# Mutating an antibody against a Eubacteriales phage protein

An arginine on a short helix of the target, a phage protein from Eubacteriales, meets both chains of the starting antibody Fv. The heavy chain packs against it and hydrogen-bonds to its backbone, while the light chain pairs with its charge.

Target sequence: MADNCIVCGKSLSISQYSGDGKYKSCPSCSQNNGKEHVYYEYPEHFGTTQKRASAKRPEGPQSHCESCRFDRGTYPKETLCREINK

Starting antibody: VH: QVQLVQSGAEVKKPGSSVKVSCKASGGSLNRQGIGWVRQAPGQGLEWVGSVIAIFGQTNYARKFQGRVTITADKSSNIAYMELTSLRFEDTAVYYCARGTIYSSDSSGVFVVGHFDVWGQGTTVTVSS VL: QSALTQPPSASGSPGQSVTISCTGTYNDDEDLDYVSWYQQHAGKVPKLMIFEVDKRASGVPDRFSGSKSGNTASLTVSGLQAEDEADYYCSSGNDDTGLVVFGGGTKLTVL

In silico complex, binder last:
């Protein structure tokens, strides 16, 4: 069903964060790529919601990038998982 | 700009089935979902179900579970809704609509909402 | 099952403000952080007005606004105009269940 990232081995359907917290992967963009997670700058390209507030992420990050949610056709430059995990 | 064009009106007998198509043109639905919403004469909007083709996921309203099948063909950019064991109360206009995919980082469940592009509607009449 | 309650009707005179409420029950089918609002003129397809509580869809005038407090979302139409006469529906989706619900609708009359 969901494919795993060839770089980190984790599901493309589940968001990941870069180690420095500056990037977050978008599930729909990662699945569309099909091979590895696709990241954008976080929080700049995602947004927040109280629904997702947690102890680890009290700001409540949105799971999908704003381009997938509403600003379609204007996707920012993709950063691939292989670039993130250097 | 995506447009959704639906198949034509249907007249069906009770106990039969109907399959409505919804073709997207003018763009890809690779990162969005398709929802099906119906409206009986003089009534409100009622969600039937949704399909998220890139994740191979469908969701159905509990009321329709067991009678509805929603599919999508990514290569042709067509979604379908099939409703079986038709009853008189299934008489309605059936809309397909493009929506945003939302998910939780913890559950892995997806939902389609915020329907920004609507098909023209398909009238299904169940009559004896 | 619909779990979003809207008043069946609302009215106002031109230039006034009208607020339409959308109240959830306390079950898993509702997520007011993803509430959206749709306008439907008689004989027409629905049109998205507001999404994610308070974000305005493209081309929607700024006299339409959304908000949420507790378990109630609200659509406010300020500077009411004759063309605002329509049915209005709230809707929410839940990414824990995958389910979507619509409110019963509110017929807005411009007097």
């Amino acid at each position: 069903m969901a494919d795993n990232c060839i770089v980190c081995g984790k599901s493309l359907s589940i968001s990941q964060y870069s180690g420095d917290g500056k990037y977050k992967s978008c599930p729909s963009c990662s699945q569309n790529n099909g091979k590895e997670h696709v990241y954008y700058e976080y929080p700049e390209h995602f947004g927040t919601t109280q629904k997702r507030a947690s102890a680890k992420r009290p700001e409540g990050p949105q799971s999908h990038c704003e381009s997938c949610r509403f600003d379609r056709g204007t996707y920012p430059k993709e950063t691939l998982c292989r670039e993130i995990n250097k | 700009q995506v447009q959704l064009v639906q198949s034509g009106a249907e007249v069906k007998k009770p106990g039969s089935s109907v399959k409505v198509s919804c073709k997207a043109s003018g763009g890809s639905l690779n990162r969005q979902g398709i929802g099906w919403v119906r409206q009986a004469p003089g009534q409100g909007l009622e969600w039937v179900g949704s399909v998220i083709a890139i994740f191979g996921q469908t969701n159905y309203a509990r009321k329709f579970q067991g009678r509805v099948t929603i599919t999508a063909d990514k290569s042709s950019n067509i979604a379908y809704m099939e409703l079986t064991s038709l009853r008189f109360e299934d008489t309605a206009v059936y809309y397909c609509a493009r929506g945003t995919i939302y998910s939780s980082d913890s559950s892995g469940v997806f939902v389609v909402g915020h329907f920004d592009v609507w098909g023209q509607g398909t009238t299904v009449t169940v009559s004896s | 099952q619909s779990a979003l309650t809207q008043p069946p009707s609302a009215s106002g005179s031109p230039g006034q403000s009208v607020t339409i409420s959308c109240t959830g029950t306390y079950n898993d089918d509702e997520d007011l952080d993803y509430v959206s609002w749709y306008q439907q003129h008689a004989g027409k397809v629905p049109k998205l007005m507001i999404f994610e509580v308070d974000k305005r869809a493209s081309g929607v005038p700024d006299r339409f606004s959304g908000s949420k407090s507790g378990n109630t979302a609200s659509l406010t139409v300020s500077g009411l105009q004759a063309e605002d006469e329509a049915d209005y529906y709230c809707s929410s989706g839940n990414d824990d269940t995958g389910l979507v619900v619509f409110g019963g609708g509110t017929k807005l009359t411009v007097l």

That residue is target Arg69, and the site also includes the basic Lys51, Arg52 and Arg72. Numbering is sequential along each chain, without an antibody scheme. All structures and effects described here are computational predictions for the interface, not measurements. Each design is compared with the parent sequence, the best found so far.

## Design 1: heavy-chain G56D, Y102I, D116Y; light-chain N94D

Predicted binding is weaker with these mutations. In CDR-H3, Tyr102 lies against target Arg69 and Asp116 forms a salt bridge with target Arg72; the other positions only graze the target. The variant cannot be placed reliably, but losing the ring and the charge are plausible costs.

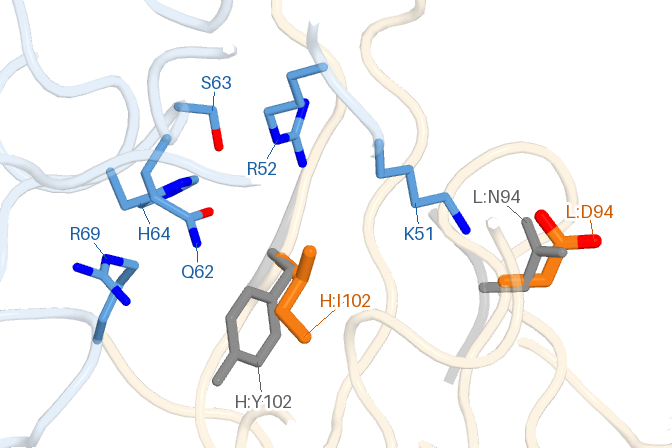
Heavy-chain Y102I and light-chain N94D, with old side chains gray, new ones orange, and target residues including Lys51 and Arg69 blue. Only one of the repeated predictions is pictured each time, with dashes for its possible hydrogen bonds; a bond that most other predictions lack is treated as absent in the text.

## Design 2: heavy-chain R98D, S103L, F110L; light-chain D96E

This set is computed to be unfavorable. R98D could relieve repulsion from target Arg72, and D96E keeps an acid for target Lys51. However, the CDR-H3 leucines remove a hydroxyl bonded to target Ser63 and a ring resting on target His64. With no dependable structure, the cause remains open.

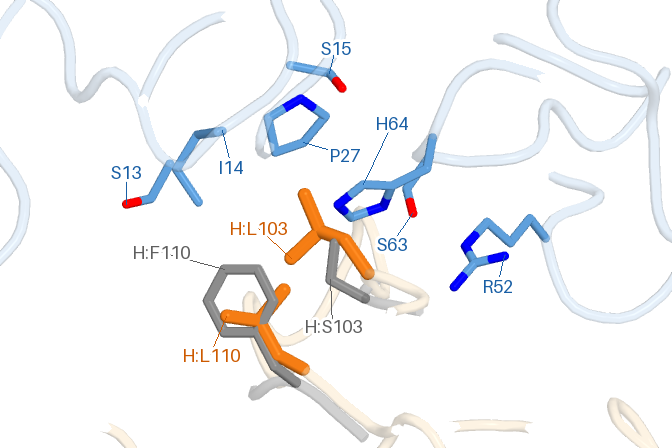
Heavy-chain S103L and F110L, laid onto the parent pose, near target Ser63 and His64.

## Design 3: heavy-chain I101Y; light-chain Y34D

The pair is predicted to impair binding. Heavy-chain Ile101 has little target contact, while Tyr34 in CDR-L1 hydrogen-bonds to target Arg52. Aspartate suits arginine's charge but may lack the reach, although the new geometry is uncertain.

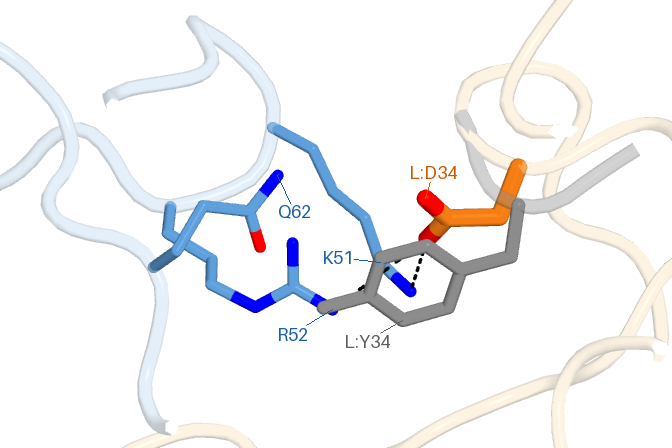
Light-chain Y34D beside target Lys51, Arg52 and Gln62.

## Design 4: heavy-chain I54L, G56H, T100K; light-chain Y34M

Predicted affinity is lower. Thr100 in CDR-H3 hydrogen-bonds to target Arg72 and the Arg69 backbone, so lysine would bring positive charge toward both arginines. Methionine also lacks the hydroxyl of light-chain Tyr34. Both explanations are inferred from the parent, since the variant's placement is unclear.

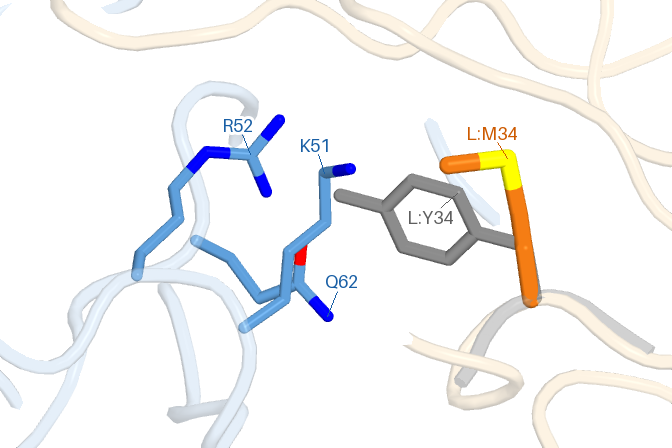
Light-chain Y34M, laid onto the parent pose, near target Arg52 and Gln62.

## Design 5: heavy-chain Y102F; light-chain E52I

Together these are predicted to be harmful. Phenylalanine retains the ring that meets target Arg69, but isoleucine cannot replace the salt bridge from CDR-L2 Glu52 to that arginine. The lost charge seems the likelier cause, though no reliable structure confirms it.

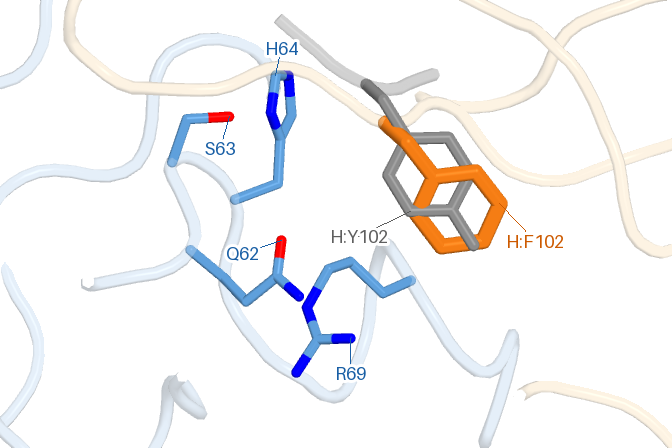
Heavy-chain Y102F near target His64 and Arg69.

## Design 6: heavy-chain I101P, S104T; light-chain E52D, D96I

The combination gives weaker predicted binding. The light-chain mutations shorten the acid paired with target Arg69 and remove one paired with target Lys51, while proline may reshape CDR-H3. The resulting contacts are unresolved.

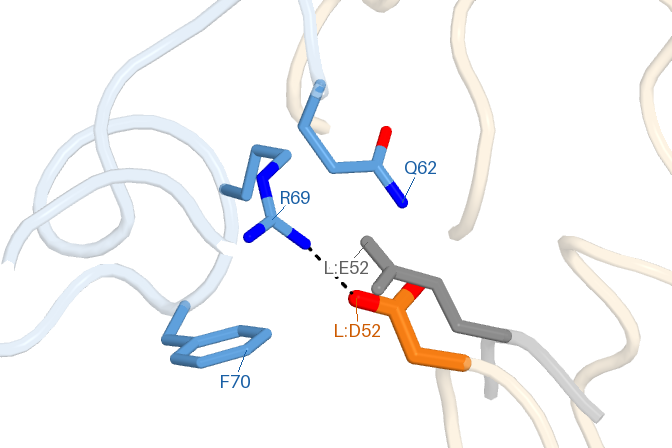
Light-chain E52D beside target Gln62, Arg69 and Phe70.

## Design 7: heavy-chain T100S, V109Y

Predicted affinity is higher, and both CDR-H3 mutations enter the parent sequence. Serine keeps threonine's hydroxyl and its hydrogen bonds to target Arg72 and the Arg69 backbone. Position 109 makes no consistent contact before or after.

Elsewhere, heavy-chain Ile101 gains packing against target His64, and light-chain Asp33 loses a hydrogen bond to target Thr49. These contacts do not clearly explain the gain.

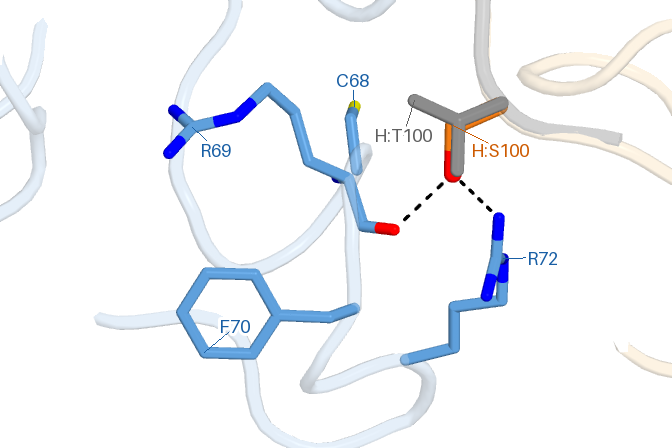
Heavy-chain T100S beside target Arg69 and Arg72.

## Design 8: heavy-chain Q32H, T58A, F110Y, H114Q

These mutations are predicted to impair binding. In the parent heavy chain, Gln32 touches target Arg72, Phe110 rests on target His64, and His114 bonds to the target Arg69 backbone; Thr58 has no steady partner. The variant has no trustworthy pose, so no single cause emerges.

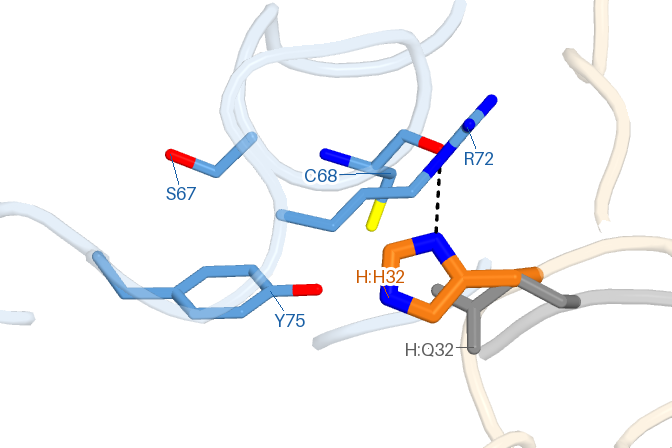
Heavy-chain Q32H near target Arg72 and Tyr75.

## Design 9: heavy-chain S103G; light-chain F51V

Predicted binding is much stronger, and both mutations are carried forward. Glycine gives up the hydrogen bonds from Ser103 to target Ser63 and His64, yet other CDR-H3 residues gain bonds: Ser100 to the target Cys68 backbone, Ser104 to target Arg52, and the His114 backbone to target Arg72.

Glycine's flexibility may let the loop settle more closely. The framework valine still contacts target Phe70, and its contribution cannot be separated.

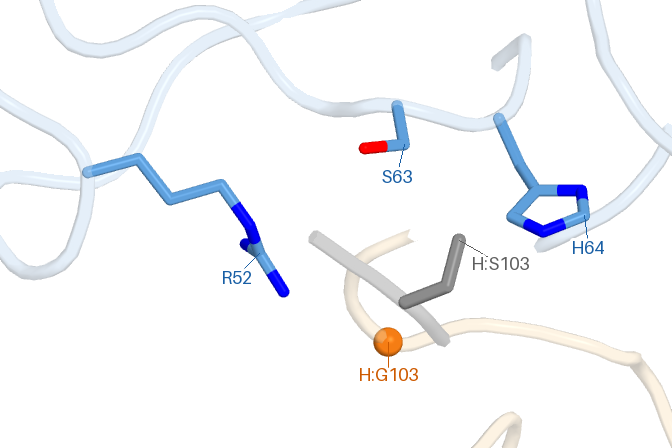
Heavy-chain S103G near target Arg52, Ser63 and His64.

## Design 10: heavy-chain S100D, D105S, D116Q; light-chain Y34T

This design is computed to be strongly unfavorable. In the parent, heavy-chain Ser100 bonds to the target backbone at Cys68 and Arg69, where aspartate could not serve as a side-chain donor. Also at stake are heavy-chain Asp105 against target Ile14 and Ser15, heavy-chain Asp116 paired with target Arg72, and light-chain Tyr34 on target Gln62. What replaces these contacts is uncertain.

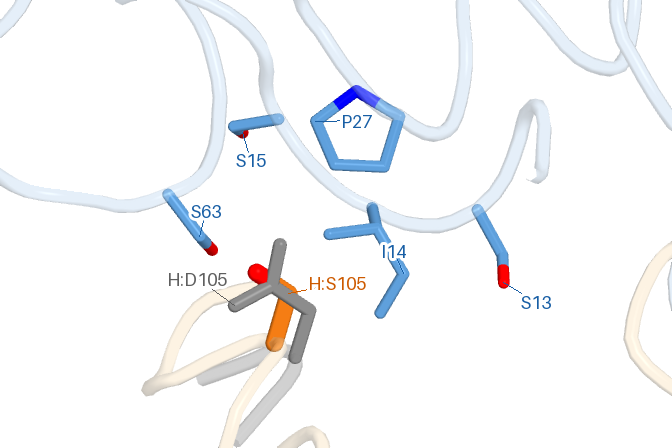
Heavy-chain D105S near target Ile14, Ser15 and Ser63.

## Design 11: heavy-chain R31I, F110Y

Predicted affinity is much lower. Arg31 in CDR-H1 stretches along target Cys29, Asn32 and Tyr75 and forms a salt bridge with target Glu78. Shorter, uncharged isoleucine keeps only the Asn32 and Tyr75 contacts.

Heavy-chain Tyr110 stays on target His64 and adds a bond to the Ser13 backbone, but hydrogen bonds to target Gln31 and Arg72 disappear elsewhere. Arginine's reach probably matters, although F110Y, also present in design 8, may share responsibility.

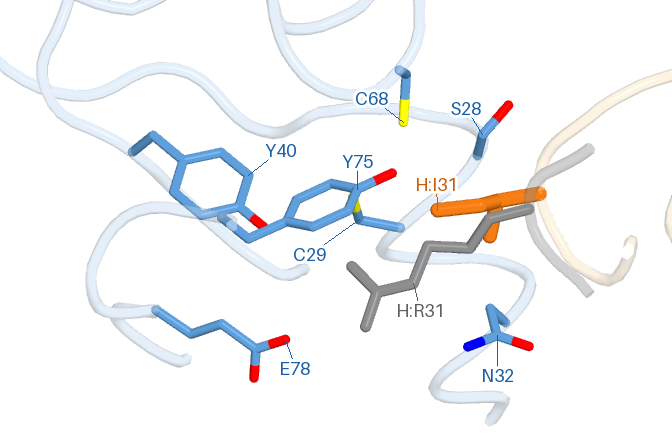
Heavy-chain R31I among target Cys29, Asn32, Tyr75 and Glu78.

## Design 12: heavy-chain R98D, I101E, F110N; light-chain D95G

These changes are predicted to be very harmful. F110N removes the ring against target His64, and D95G strips CDR-L3 of salt bridges to target Lys51 and Arg52. Either loss could matter, but the complex is too uncertain to tell.

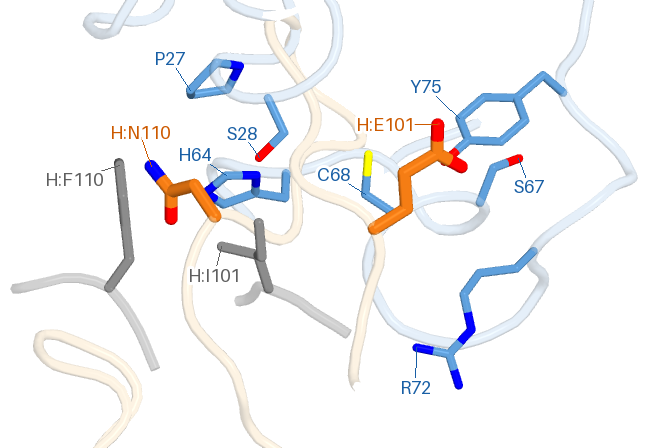
Heavy-chain F110N and I101E, laid onto the parent pose, near target Pro27, His64 and Cys68.

## Design 13: heavy-chain F55L, D105N, D116N; light-chain D95L

Much weaker binding is predicted. Phe55 in CDR-H2 covers target Ser13, Pro27, Ser28 and Gln31, whereas leucine reaches only Gln31. Heavy-chain Asn105 lets go of target Ile14 and Ser15, and light-chain Leu95 cannot form aspartate's salt bridges.

Heavy-chain position 116 shifts from target Arg72 to Asp71, which also pairs with heavy-chain Arg98. These gains apparently cannot offset the losses.

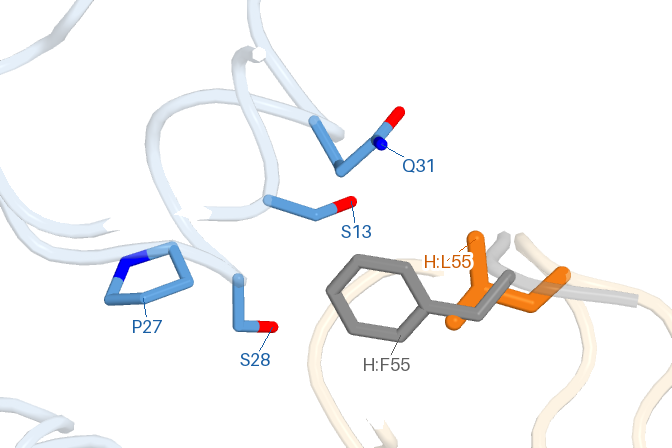
Heavy-chain F55L beside target Ser13, Pro27, Ser28 and Gln31.

## Design 14: heavy-chain Q32H, S106D, D116R; light-chain V51F

This set is predicted to improve binding and becomes the parent sequence. Heavy-chain positions 32 and 116 leave target Arg72 for Asp71: His32 hydrogen-bonds to it and Arg116 packs against it. Heavy-chain Arg98 trades its like-charge encounter with target Arg72 for a salt bridge to the same aspartate, although heavy-chain Ser100 and His114 lose hydrogen bonds.

In CDR-H3, Asp106 pairs with target Arg52, where serine had no steady contact. Light-chain Phe51 returns, still against target Phe70. Better charge matching is a reasonable explanation, but no mutation is isolated, and Q32H also appears in the unfavorable design 8.

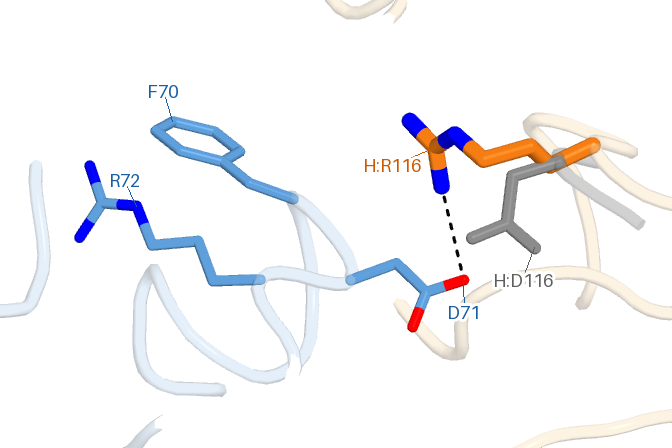
Heavy-chain D116R beside target Phe70, Asp71 and Arg72.

## Design 15: heavy-chain I54N, S100L

The pair is predicted to impair binding sharply. Leu100 touches target Arg69, Phe70 and Asp71 but forfeits serine's hydrogen bonds to the target backbone. In CDR-H2, Asn54 loses isoleucine's packing on target Ser28 and its backbone bond to target Gln31. Heavy-chain Asp105 also changes partners, suggesting a wider disturbance of the fit.

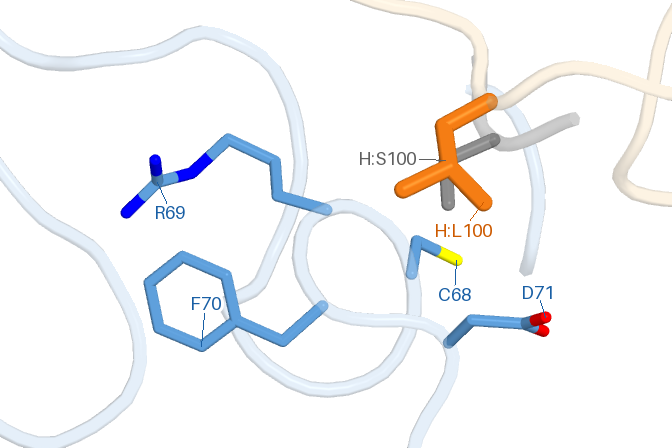
Heavy-chain S100L beside target Cys68, Arg69, Phe70 and Asp71.

## The resulting antibody

Design 14 is the best overall: VH: QVQLVQSGAEVKKPGSSVKVSCKASGGSLNRHGIGWVRQAPGQGLEWVGSVIAIFGQTNYARKFQGRVTITADKSSNIAYMELTSLRFEDTAVYYCARGSIYGSDDSGYFVVGHFRVWGQGTTVTVSS VL: QSALTQPPSASGSPGQSVTISCTGTYNDDEDLDYVSWYQQHAGKVPKLMIFEVDKRASGVPDRFSGSKSGNTASLTVSGLQAEDEADYYCSSGNDDTGLVVFGGGTKLTVL

It carries heavy-chain Q32H, T100S, S103G, S106D, V109Y and D116R with the original light chain. Its predicted binding is much stronger than the starting antibody's, and its interface is modelled with moderate confidence.

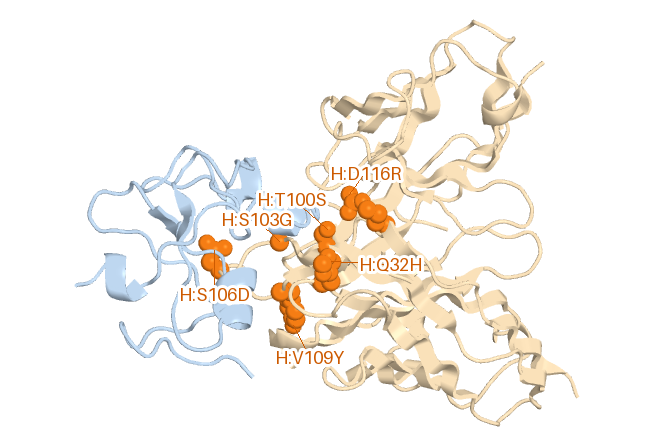
The final complex, with the target pale blue, the antibody pale orange and side chains that differ from the start as orange spheres.

## What this target wants

Because mutations come in groups, individual preferences are inferences. The predictions favor acids facing the target's basic residues: light-chain Glu52 for Arg69, light-chain Asp95 and Asp96 for Lys51, and heavy-chain Asp106 for Arg52. Around target Asp71, they favor hydrogen-bonding and basic partners in heavy-chain His32, Arg98 and Arg116.

Elsewhere on the heavy chain, they favor a small hydroxyl at 100 for the target backbone, flexible glycine at 103, and Asp105 for target Ser15 and Ser63. Packing comes from the long heavy-chain Arg31 and hydrophobic Ile54, Phe55, Tyr102 and Phe110, with light-chain Tyr34 against target Gln62.

The predictions disfavor combinations that remove the paired light-chain acids, put bulk or charge at heavy-chain 100, or strip the rings from those heavy-chain aromatics or light-chain Tyr34.